Fitting a minibinder to a tryptophan-rich site on a putative methyltransferase

A tryptophan sits on a loop of a putative methyltransferase from Symmachiella dynata, with two more on nearby helices and charged residues around them. This site is the target of a 63-residue helical minibinder. All structures and binding effects described here are predictions, not measurements.

Target sequence: MRTNYEAHDIPYRRKKAAGWPGWNSAEEVHDCIQTLNGLLEPLEVASTADVCEIGCGAGNLTDTLADRGWSVTGVDVSNVAIHWARERCRQQNVTFLRGNICERELFAPASFDLIIDGLCLHCIIGEDRDRVISNLSYWLKPGGRIVVFTMCGEPKGKDRAGYDPKSRCAFSGDIAVRYFAKAEEIIDEFRKESLQCTFQQVVDPPNEQASLRALFEKPR

Starting binder: ENFFKAFGFSRAFLKEFLRFLESWLERAAKGKIEKERGLTPEEVKEDSELFEELREEVKEALQ

A model of the two together, with the target as the first chain:
């Protein structure tokens, strides 16, 4: 099973379902920013670091990263999100790129000191997950790190109605749009690419979607 | 079903997004987007068609 590119282009409604990641409510944006800051605070990252945010959406988290003075690249498949992000974010240390992280040639090897996933990985389906994580490792500098904040476990919200427990995917019509992996399975996906987990925490509130907060490091 | 009502976006967020959509469409009609963004006229047309649809959905959600 793969991410369905056709759902993003035609028909119009599938574009909306698939091409609209990162348009969170104001409450979700605030919580994500606080979680990201908590994960980043203990990290020792040089002020000259090259940083990539995957699935940057309209740049809500990208501003937080840019405030740290890093050179930040935000990437997303959505033209709408990228066009809006470029108008919203006026910081000179940010570049927004429309792109597909399944495409290895999107970035040169060893381009980034730090890669950030803020609620993007659960949108990557099937065999595309292995491809994406392999690409993240390829783009990461030796000794570089990946911060992951992703949904995990079974869905508790709107995705329950379309959830298939056999595939662990939530569907919009016939199209898989989110993958609800167990936290240990997600960690194993990174380990297969020789990315060592140096921190992990699952947060599983009774009435909110469970999430994995994790740090990975590429060997030197 | 209206996407923007279903996701519970705040009115402030929707008003900001509507302002963006309207600004883009106005500049596109004036031929300014191509130079500003490095897009072909065909690319601008395709994006603008989607943005017109989004504008109407956002307006509906704000009512």
């Amino acid at each position: 099973m793969r991410t369905n590119y056709e759902a993003h282009d035609i028909p119009y409604r599938r574009k909306k379902a698939a091409g609209w990641p990162g348009w969170n409510s104001a409450e979700e944006v605030h919580d994500c920013i606080q979680t990201l800051n908590g994960l980043l605070e203990p990290l020792e990252v040089a002020s000259t670091a090259d940083v990539c945010e995957i699935g940057c959406g309209a740049g809500n988290l990208t501003d937080t990263l840019a405030d740290r003075g890093w050179s930040v690249t935000g990437v997303d498949v959505s033209n709408v999100a990228i066009h809006w992000a470029r108008e919203r974010c006026r910081q000179q240390n940010v570049t927004f790129l429309r792109g597909n992280i399944c495409e290895r040639e999107l970035f040169a090897p060893a381009s980034f000191d730090l890669i950030i996933d803020g609620l993007c990985l659960h949108c990557i389906i099937g065999e595309d997950r292995d491809r994406v994580i392999s690409n993240l490792s390829y783009w990461l500098k030796p000794g570089g790190r990946i911060v992951v904040f992703t949904m995990c476990g079974e869905p508790k919200g709107k995705d329950r109605a379309g959830y298939d427990p056999k595939s662990r995917c939530a569907f919009s019509g016939d199209i898989a749009v989110r993958y609800f992996a167990k936290a240990e399975e997600i960690i194993d996906e990174f380990r297969k690419e020789s990315l060592q987990c140096t921190f992990q925490q699952v947060v599983d509130p009774p009435n909110e979607q469970a999430s994995l907060r994790a740090l990975f490091e590429k060997p030197r | 079903e209206n996407f923007f009502k279903a996701f519970g976006f705040s009115r402030a967020f929707l008003k900001e997004f509507l302002r963006f959509l309207e600004s883009w469409l106005e500049r596109a009609a004036k031929g300014k987007i191509e130079k500003e963004r490095g897009l072909t006229p065909e690319e601008v047309k395709e994006d603008s068609e989607l943005f017109e649809e989004l504008r109407e959905e956002v307006k509906e959600a704000l009512q």

That loop tryptophan is the target's W20. At the start, binder phenylalanines cover it and the target's W23, V80, H83 and W84, while the binder's R27 and R37 form salt bridges with the target's E87. Each step modifies the running best and is compared with it.

The first step pairs F9A with L54I. The binder's loop residue F9 rests against the target's W23 and N24, and L54, in helix 4, against W20 and V80. The variant shows a predicted affinity gain and becomes the running best. The binder shifts, with A9 meeting W20 and I54 keeping V80. The smaller side chain at 9 may let it settle differently, but neither substitution can be credited alone.

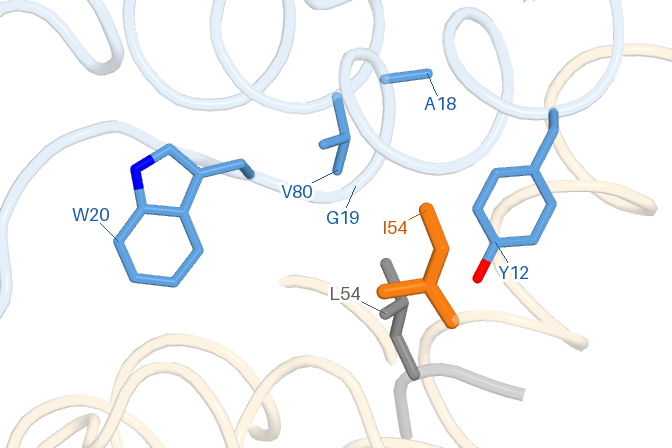
L54I near the target's Y12, W20 and V80, with the old side chain gray, the new one orange and target residues blue. These views use one predicted model apiece and draw its polar contacts as dashes; the description keeps to bonds found in a majority of the models.

F17I changes a helix 2 ring that contacts the target's V80 and W84. This binder is predicted to underperform the running best. I17 reaches the same partners, but the binder moves and its S10 loses a hydrogen bond to the backbone of the target's N24. A branched side chain probably fills this space less well than a flat ring.

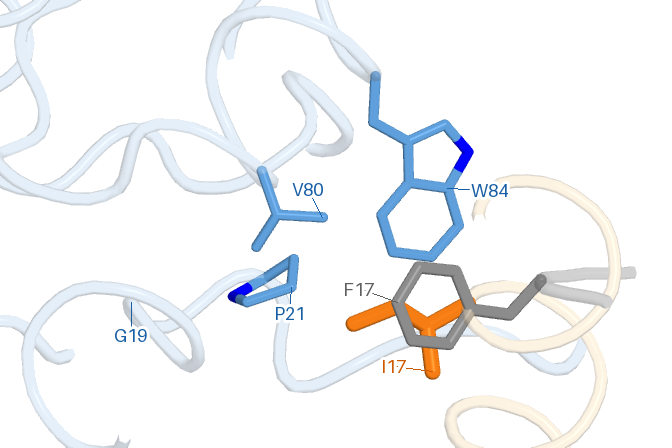
F17I beside the target's V80 and W84.

R37Q replaces a helix 3 arginine that lies along the target's E87, forms a salt bridge with it and hydrogen-bonds to the H83 backbone. The substitution weakens modelled binding. Q37 still hydrogen-bonds to H83, but the binder's W24 loses touch with that histidine. The missing charge pair is the likely cost.

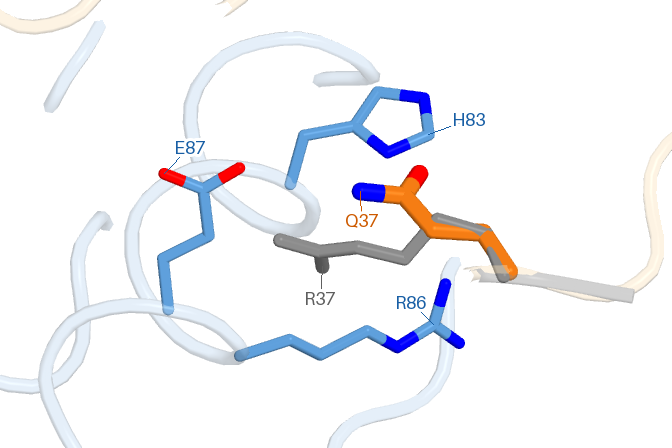
R37Q with the target's H83, R86 and E87.

Next come F3Y and A9M together. F3, in helix 1, leans on the target's K16, and A9 on W20. If tested, the pair should come out behind the running best. The binder shifts, leaving Y3 only grazing W20 and P21, and M9 grazing W23. Extra bulk may be unwelcome, though it is unclear at which position.

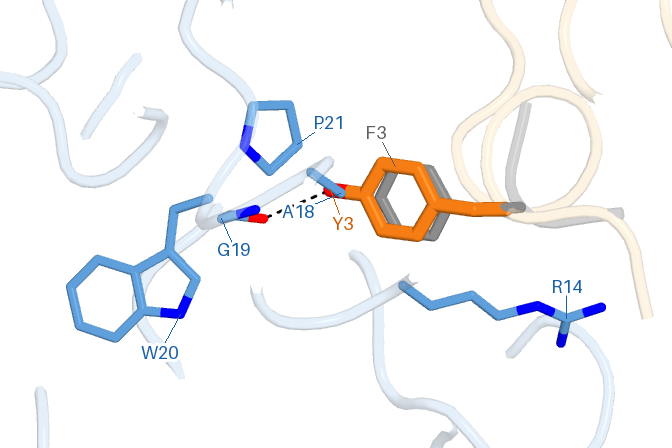
F3Y near the target's W20 and P21, with the old binder laid onto the new pose.

R37E reverses the charge of the arginine paired with the target's E87. The predicted call is reduced binding. E37 hydrogen-bonds to H83 but sits close to E87, where like charges probably repel, and the binder's W24 again leaves H83.

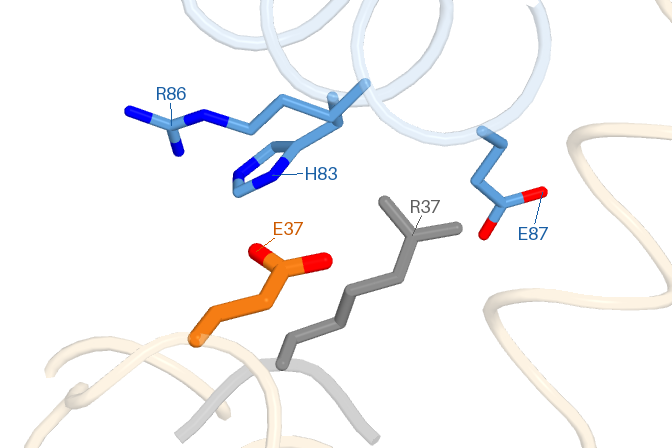
R37E with the target's H83, R86 and E87.

F4M alters a helix 1 residue with no consistent target contact in the running best. The result is a predicted affinity loss. M4 actually gains contact with the target's W20, so the contacts do not explain it.

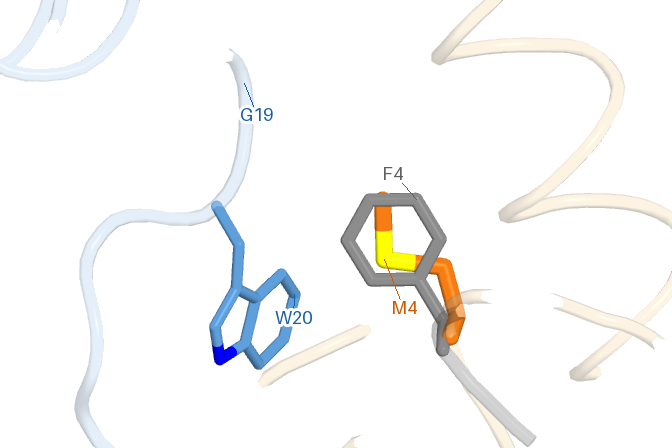
F4M beside the target's G19 and W20.

I54Q puts an amide in place of the isoleucine touching the target's V80. This binder is expected to fall far short of the running best. No reliable bound structure emerges, plausibly because a polar group is a poor partner for valine.

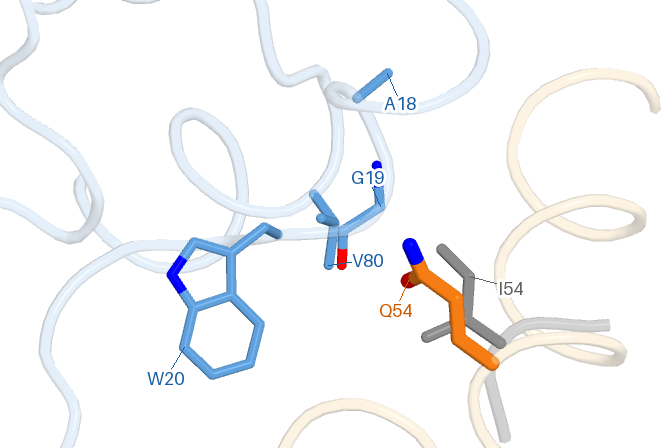
I54Q near the target's W20 and V80.

F17Y adds a hydroxyl to the ring against the target's V80 and W84. It sharply weakens predicted binding, and the complex cannot be modelled with confidence. Taken with F17I, this suggests a snug, greasy space suited to phenylalanine itself.

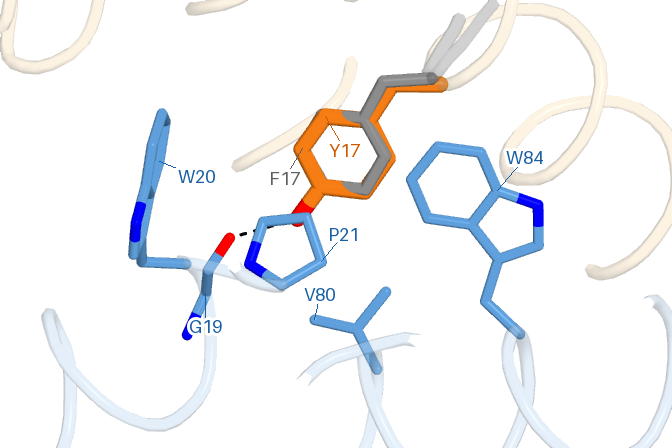
F17Y among the target's W20, V80 and W84.

S10E changes the loop serine that hydrogen-bonds to the backbone of the target's N24. It should come out about level with the running best, and is not carried forward. E10 makes a backbone-to-backbone bond with N24, touches S25 and bonds to the A26 backbone. These may simply replace what serine offers.

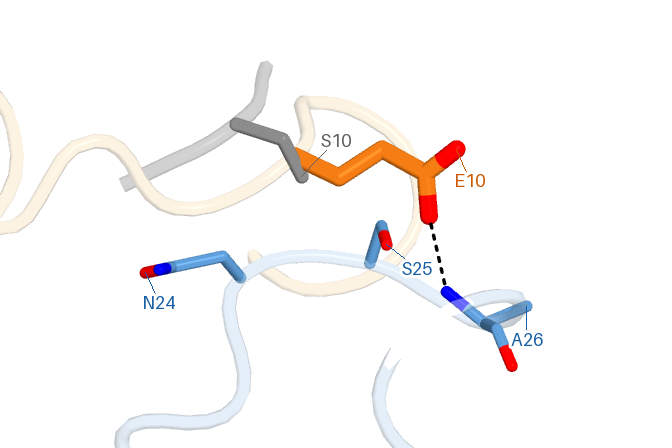
S10E along the target's N24, S25 and A26.

R27Y swaps out the helix 2 arginine that forms a salt bridge with the target's E87. The prediction is greatly reduced binding, with no trustworthy placement of the binder. Losing the charge probably hurts, and a stiff ring may also fit badly.

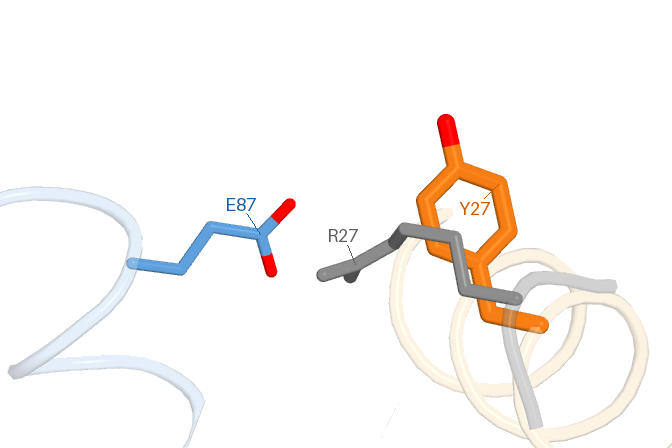
R27Y and the target's E87.

L50T concerns a helix 4 leucine with no lasting hold on the target. The variant gives roughly predicted parity, and the running best stands. T50 finds no regular partner either, which probably explains why little changes.

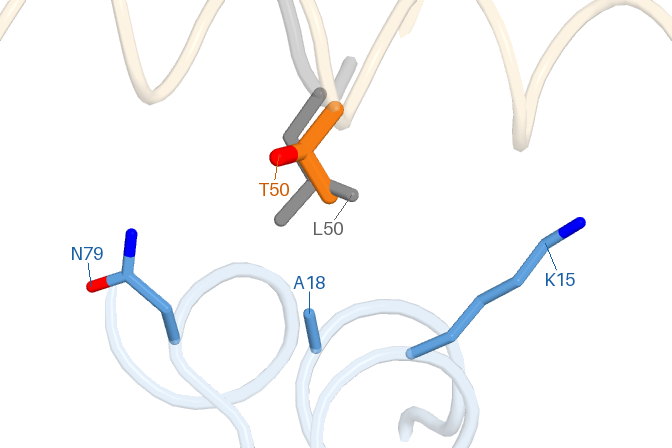
L50T near the target's K15, A18 and N79.

L39F enlarges a loop residue that only brushes the target's H83. The resulting binder is predicted to trail the running best. F39 contacts H83 and R86, but the binder shifts and its R37 loses the salt bridge to E87. The new packing seems a poor trade for that charge pair.

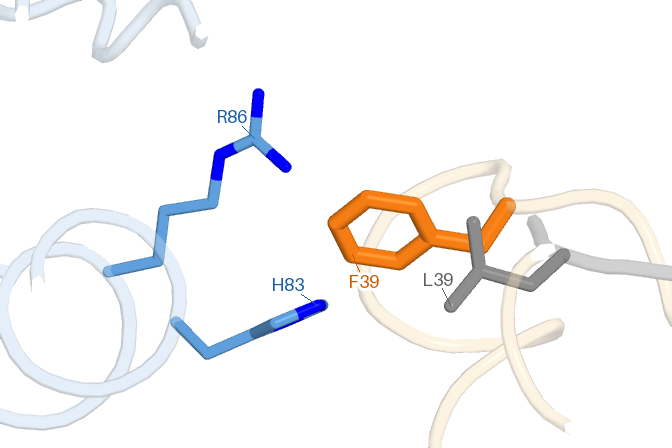
L39F beside the target's H83 and R86.

R27M replaces the arginine bridging to the target's E87 with a flexible, neutral chain. It weakens computed binding. M27 makes no stable target contact. Since tyrosine also loses ground here, the positive charge seems to matter, with the ring perhaps adding a further penalty.

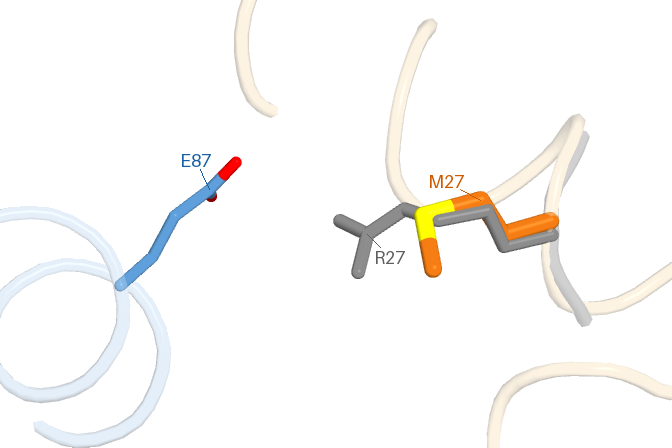
R27M and the target's E87.

R37Y places a ring where arginine engages the target's H83 and E87. It is expected to land far behind the running best, and yields no dependable complex. Glutamine, glutamate and tyrosine all give up the positive charge, the likely common cause.

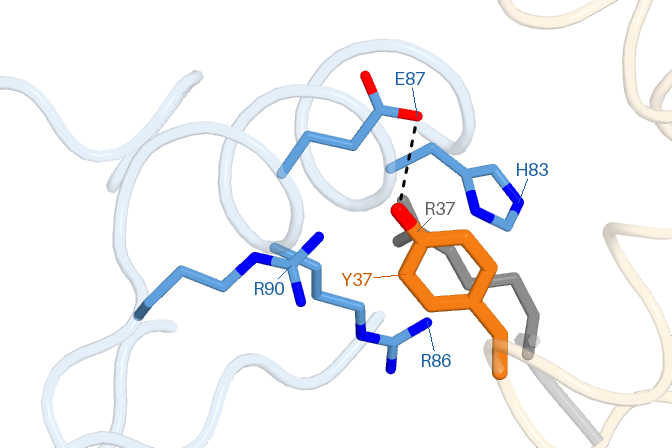
R37Y among the target's H83, R86, E87 and R90.

A9G is combined with I54Q, changing the binder residues that touch the target's W20 and V80, respectively. The predicted call is a steep drop in binding, with no credible bound arrangement. I54Q does this by itself, so the step says little about glycine.

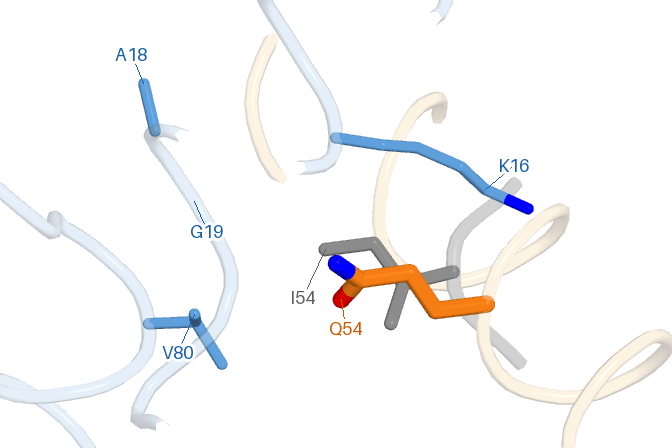
I54Q, from the pairing with A9G, near the target's K16 and V80.

F7E puts an acid in place of a helix 1 ring lying against the target's W20 and K158. The variant brings a predicted affinity gain and becomes the running best. E7 touches W23 and forms a salt bridge with R178, while the binder's F13 picks up the target's G22. With lysine and arginine nearby, a negative charge probably suits this spot better than a ring.

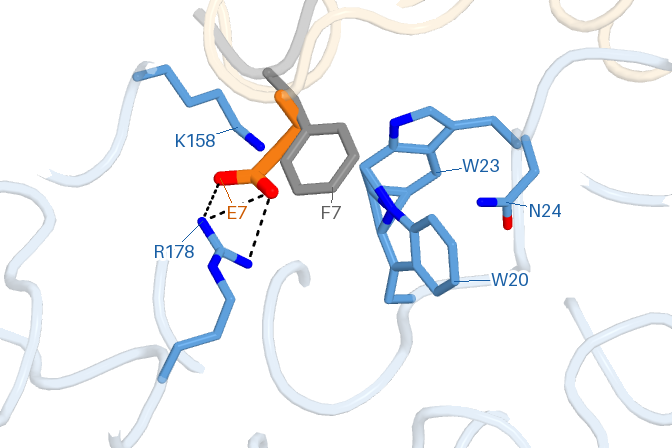
F7E among the target's W20, W23, K158 and R178.

L50E puts an acid at the helix 4 leucine that has no settled target partner. This binder is predicted to outbind the running best by a wide margin, and is kept. E50 hydrogen-bonds to the target's N79, and the binder's E7 gains a salt bridge with K158. Glutamate may reach a partner that the shorter threonine cannot, though the improvement at E7 could share the credit.

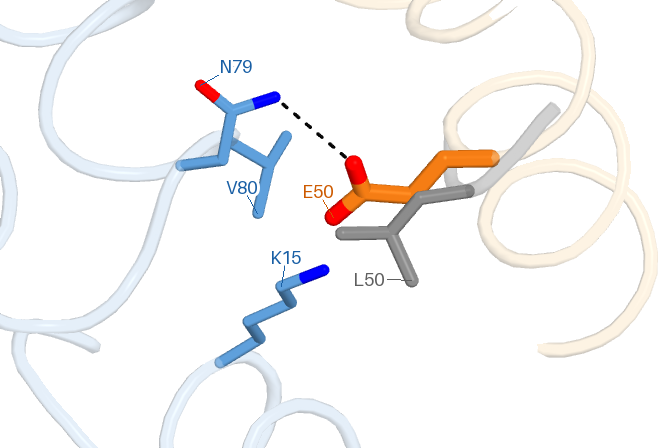
L50E near the target's K15, N79 and V80.

The best design overall carries F7E, F9A, L50E and L54I. Its interface is modelled with confidence, and its predicted binding is far better than the starting binder's.

Final binder: ENFFKAEGASRAFLKEFLRFLESWLERAAKGKIEKERGLTPEEVKEDSEEFEEIREEVKEALQ

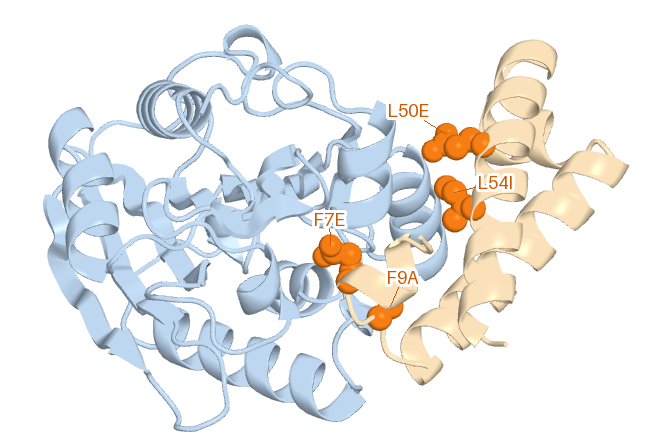
The final complex, with the target pale blue, the binder pale orange and side chains that differ from the start as orange spheres.

For this target, the predictions favor a nonpolar center with matched charges around it. On the binder, keep phenylalanine at 17 against the target's W20, V80 and W84, and a hydrophobic residue such as isoleucine at 54 against V80. F3, F4 and a small A9 cover the target's W23, although positions 3 and 9 are only ever changed alongside another. The binder's F13, F20 and F51 complete the aromatic surface, and its D47 and E57 add polar contacts, but none of these is varied.

Around that center, the predictions favor arginines at binder positions 27 and 37 for the target's E87, glutamate at 7 for K158 and R178, and glutamate at 50 for N79. Position 10 accepts serine or glutamate. They disfavor polar groups at 17 or 54, isoleucine at 17, methionine at 4, neutral or acidic replacements for the arginines, and added bulk at 39 that costs the R37 salt bridge.